The starting design is a 70-residue helical minibinder that lays its first and third helices against a mostly helical surface of its target, a DUF2313 domain-containing protein from Ruminococcus.

Target sequence: MDSFSSMKNKLSAIGIYNIENGSNIYNELKAYSVELDRIFSELDTMLREYFIETAQSYGITLREKFLGREKTEYSLEKRREMLKIQQQMMGGECTPKSFEKFLKGCGLTNVQVSESFARQRMAVNISDELSSAAKKEIEEKVNAEVPAQILVTFNYSE

Starting design: SSQEEREEAVVRRLIKLLKMVEGFLERQRGPDGEPLQEVKSLRKALEEALERGDIPAIAEVVRQLFRLLQ

Along binder helix 1, V10, L14, L17 and F24 cover a hydrophobic strip running from target L43 to I25, while binder R13 and R27 pair with glutamates beside it. Helix 3 rests on target residues including F40, L47 and Y50. All structures and effects here are computed rather than measured, with each outcome based on how a prediction model rates the interface. Each mutant is made from, and compared with, the best design so far: the incumbent.

## Q70L

The Q70L mutant ranks far lower than the starting design. Q70, the binder's last residue, only grazes target K10, and with leucine there the binder cannot be placed reliably. So slight a contact does not explain so large a drop.

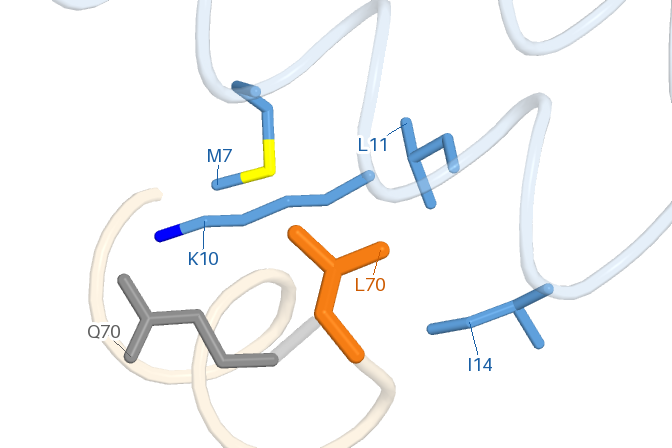
Q70L laid onto the earlier pose, with the old side chain gray, the new one orange, and target M7, K10, L11 and I14 blue. Throughout, dashed lines are the polar contacts of just the one model drawn; the text follows the consensus of the predictions, so the two can differ.

## R13I and F24D

Together, R13I and F24D are predicted to bind much worse. In the incumbent's helix 1, R13 forms salt bridges with target E35 and E42, and F24 lies against target I25, E28, L29 and Y32. The mutant has no dependable pose. Either change could be responsible: isoleucine cannot form salt bridges, and aspartate would put a negative charge in a largely hydrophobic patch beside a glutamate.

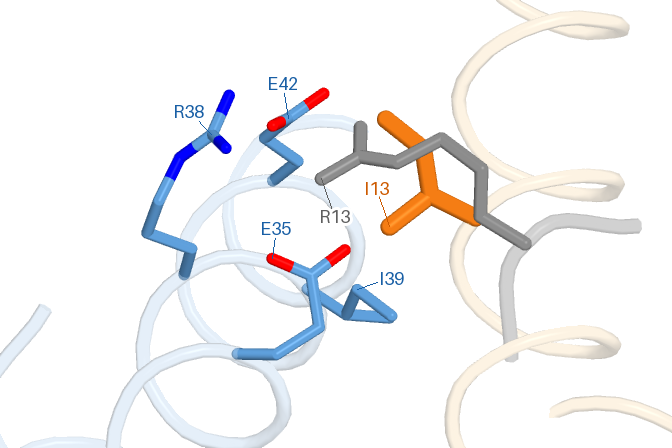
R13I laid onto the earlier pose, with target E35, R38, I39 and E42.

## P56I and A59L

Combining P56I with A59L is computed to be strongly unfavorable. Early in binder helix 3, P56 touches target Y50 and A59 touches target L47. Larger side chains may not fit here, but the mutant's placement is too uncertain to show a clash.

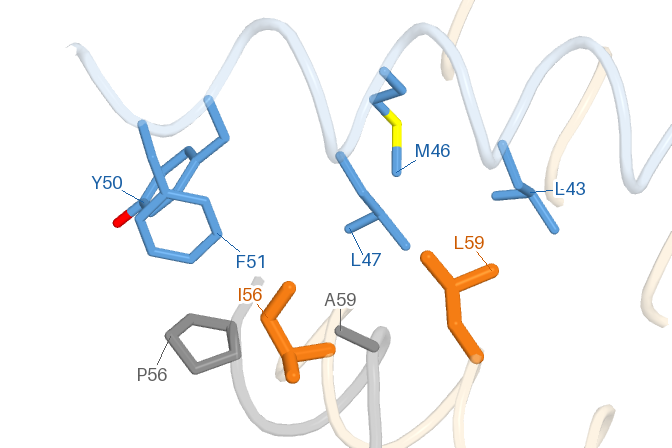
P56I and A59L laid onto the earlier pose, with target L43, M46, L47, Y50 and F51.

## P35W

P35W ranks higher and becomes the incumbent. The proline in binder helix 2 makes no consistent target contact, whereas tryptophan reaches target M7 and K10. Its broad ring probably extends the buried surface. Elsewhere, binder L25 and P31 pick up target L11 and I14, though binder E7 loses a hydrogen bond to target Y58.

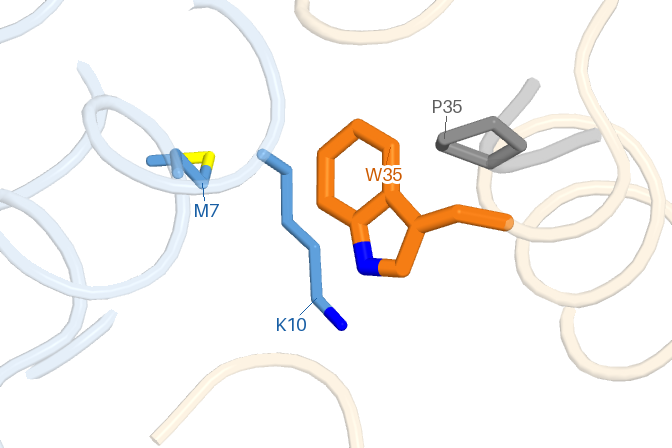
P35W with target M7 and K10, the old binder laid onto the new pose.

## V10R and A59F

With V10R and A59F, the design is predicted to bind more weakly. Binder R10 gains a salt bridge to target E42 but gives up valine's contact with target L43, and binder R13 loses its bridge to target E35. Binder position 59 shifts from target L47 and F51 to M46, L47 and Y50. The new charge pair apparently does not offset the disturbance, though neither change can be blamed alone.

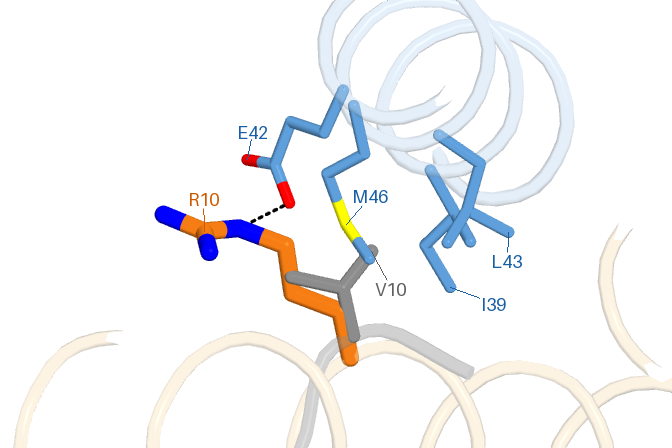
V10R beside target I39, E42, L43 and M46.

## L65G

L65G leaves the ranking about the same and is not kept. Leucine in helix 3 leans on target F40, which glycine hardly reaches. That contact seems dispensable, although contacts also shuffle around target L11 and I14.

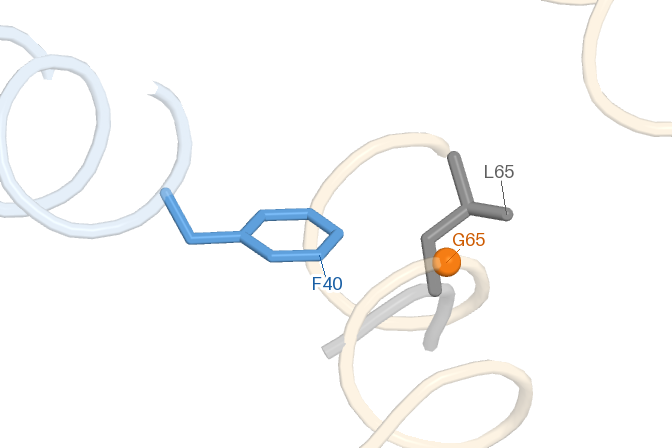
L65G next to target F40.

## V21I

V21I is computed to be roughly neutral, so valine stays. Isoleucine keeps this helix 1 position against target Y32 and adds target M7. There appears to be room for an extra methyl group, but little reward for it.

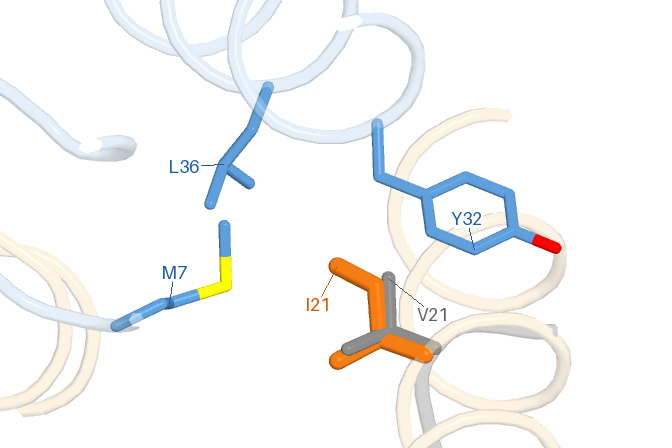
V21I with target M7, Y32 and L36.

## V10F

The V10F change is predicted to destabilize the complex. Phenylalanine retains valine's contacts with target L43 and M46 and adds E42, but binder R13, one turn away, loses its packing against target I39 and its bridge to E42. Both large residues tried at position 10 coincide with lost R13 contacts, which suggests crowding.

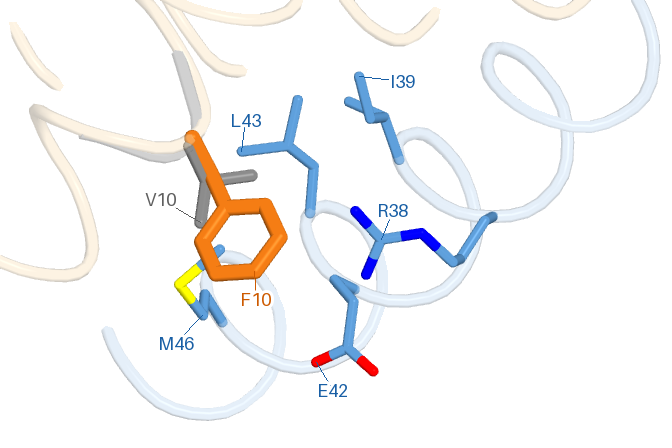
V10F among target R38, I39, E42, L43 and M46.

## F66Q

F66Q is predicted to bind more tightly and joins P35W in the incumbent. Like phenylalanine, glutamine at this helix 3 position lies against target F40, but its amide also hydrogen-bonds to target D44. A polar tip plausibly suits this border between aromatic and acidic surface.

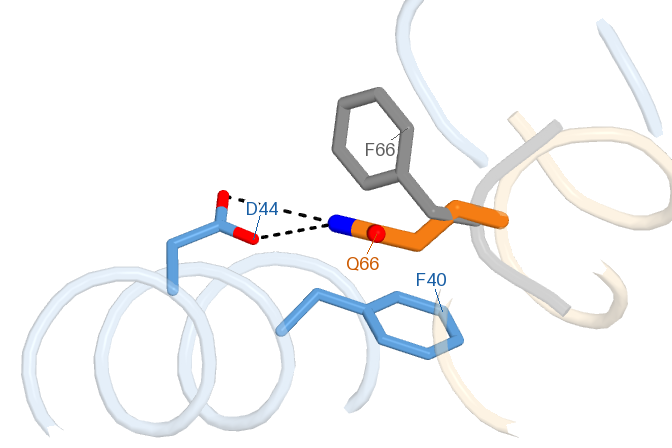
F66Q with target F40 and D44.

## R13L and R27H

The mutant carrying R13L and R27H ranks lower. Leucine still touches target I39 but forfeits the salt bridges to E35 and E42. Histidine loses arginine's bridge to target E28 and finds no lasting replacement. Charge pairing along helix 1 seems to matter, though the two losses cannot be weighed separately.

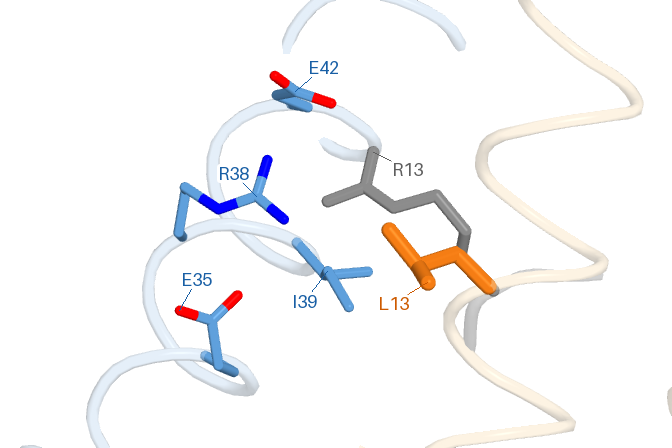
R13L facing target E35, R38, I39 and E42.

## V21K

V21K is computed to be unfavorable. Lysine trades valine's contact with target Y32 for one with M7, and binder R27 loses its bridge to target E28. Since isoleucine is tolerated here, the likely problem is a long, charged side chain in hydrophobic surroundings.

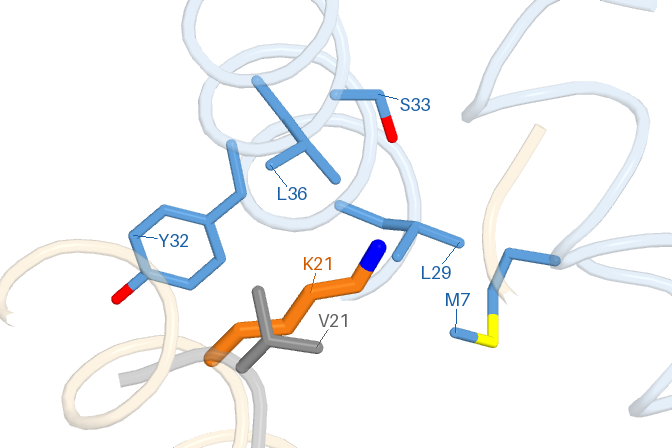
V21K with target M7, L29, Y32, S33 and L36.

## L14K

L14K is predicted to bind far more weakly. Lysine meets the same target residues as leucine, I39, F40 and L43, so the cost probably comes from burying a charge with no partner in the middle of the interface. Binder R13 and F24 also lose some packing.

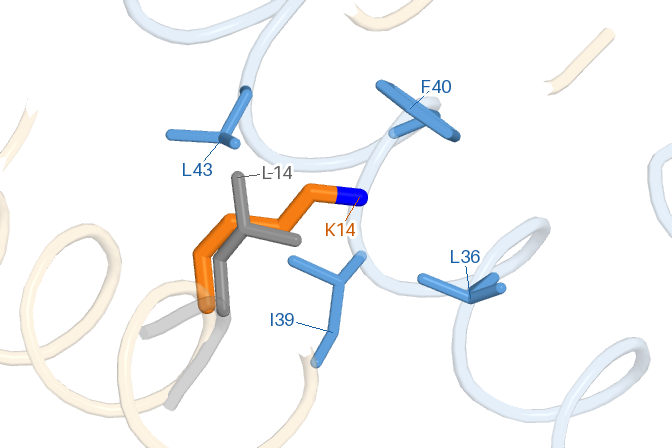
L14K among target L36, I39, F40 and L43.

## L17F

The L17F mutant ranks lower. Both side chains reach from helix 1 to target Y32, E35, L36 and I39, and the only lost contact is a distant one, between binder P56 and target F51. The contacts offer no clear explanation, though a flat ring may fit less well than leucine.

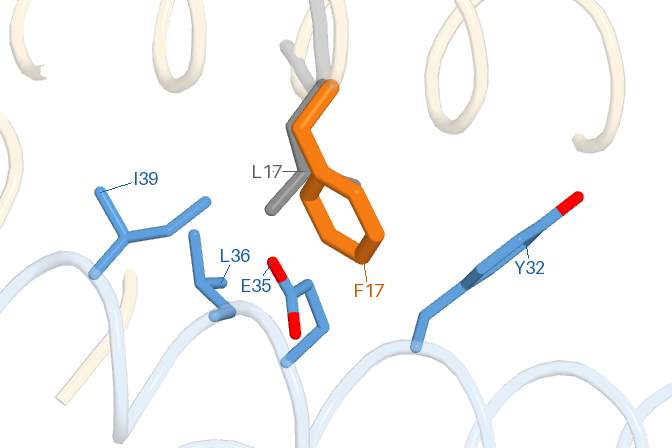
L17F with target Y32, E35, L36 and I39.

## E7A

Predicted binding is essentially unchanged by E7A, and the incumbent stands. Alanine touches target M46 just as glutamate does, suggesting that the charge at this early helix 1 position contributes little.

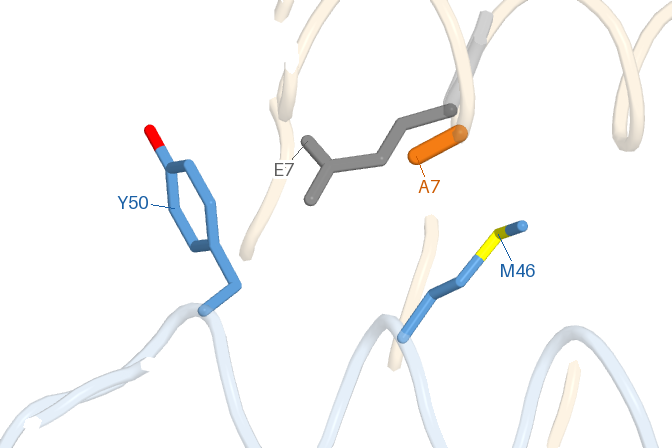
E7A near target M46 and Y50.

## E7I and R29I

E7I and R29I together are predicted to stabilize the complex, and both are carried forward. Where glutamate touches only target M46, binder I7 also reaches target L47 and Y50. At the other end of helix 1, position 29 moves from target I16 to I14. New hydrogen bonds link binder Q3 to the backbone of target E49, and binder E4 to target Y50. Better hydrophobic coverage is a plausible cause, but neither isoleucine is tested alone.

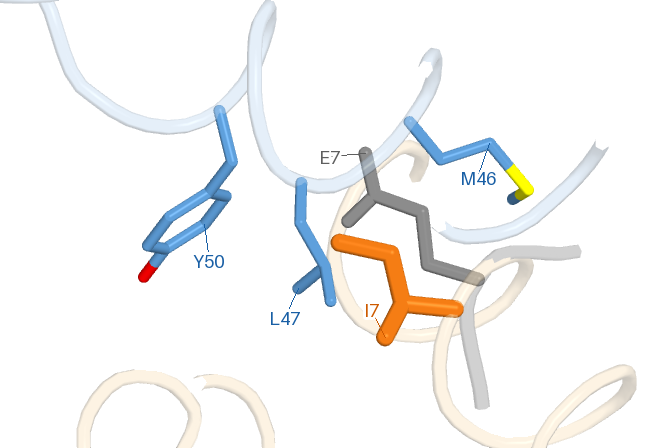
E7I with target M46, L47 and Y50.

## E4V

E4V ranks about level with the incumbent and is set aside. Glutamate both rests against target Y50 and hydrogen-bonds to it, while valine only brushes it. Those interactions seem to add little, perhaps because water competes for them at the rim of the interface.

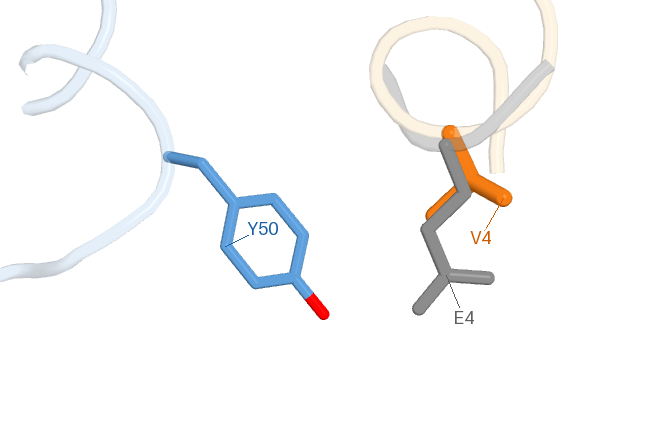
E4V beside target Y50.

## W35F and Q66K

Pairing W35F with Q66K makes no appreciable difference to predicted binding, and neither is kept. The smaller ring holds on to target M7 and K10 but lets go of L11 and I14. Lysine stays against target F40 and replaces glutamine's hydrogen bond to target D44 with a salt bridge. Both changes may be neutral, or their effects may cancel.

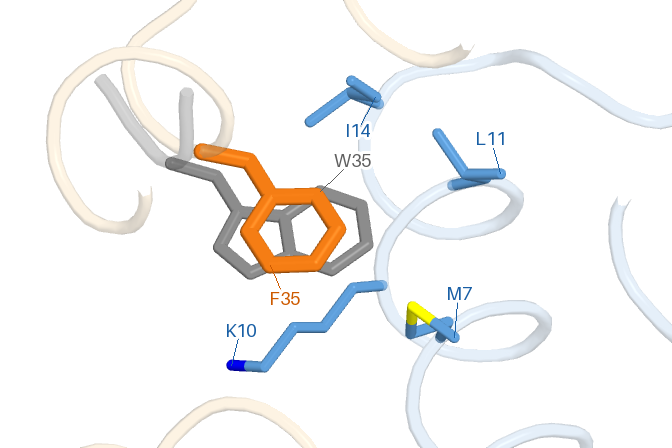
W35F with target M7, K10, L11 and I14.

## What this target wants

The best design of the series carries E7I, R29I, P35W and F66Q. It ranks far higher than the start, and its interface is predicted with confidence.

Final design: SSQEERIEAVVRRLIKLLKMVEGFLERQIGPDGEWLQEVKSLRKALEEALERGDIPAIAEVVRQLQRLLQ

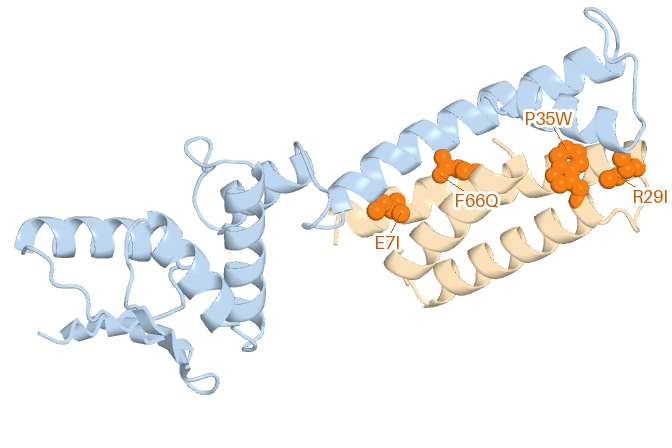
The final complex, with the target pale blue, the binder pale orange, and side chains that differ from the start as orange spheres.

The predictions favor a hydrophobic face on binder helix 1, with moderately sized aliphatic residues at V10, L14, L17 and V21 covering the target from L43 to Y32, and F24 continuing toward target I25. Lysine is best avoided at binder position 21 and especially at 14, as is phenylalanine at 10 or 17. Beside that face, the predictions favor keeping binder R13 and R27 opposite target E42 and E28, and compact P56 and A59 near target F51 and L47. The evidence for those residues, and for F24, comes from paired changes.

Around this core, the higher-ranking designs have an aromatic residue at binder position 35 against target M7 and K10, and a long polar side chain at 66 that can lie on target F40 while bonding to D44. They also benefit from isoleucines at binder positions 7 and 29, taken as a pair. Binder positions 4 and 65 look more forgiving, since each can give up most of its contact with little predicted cost.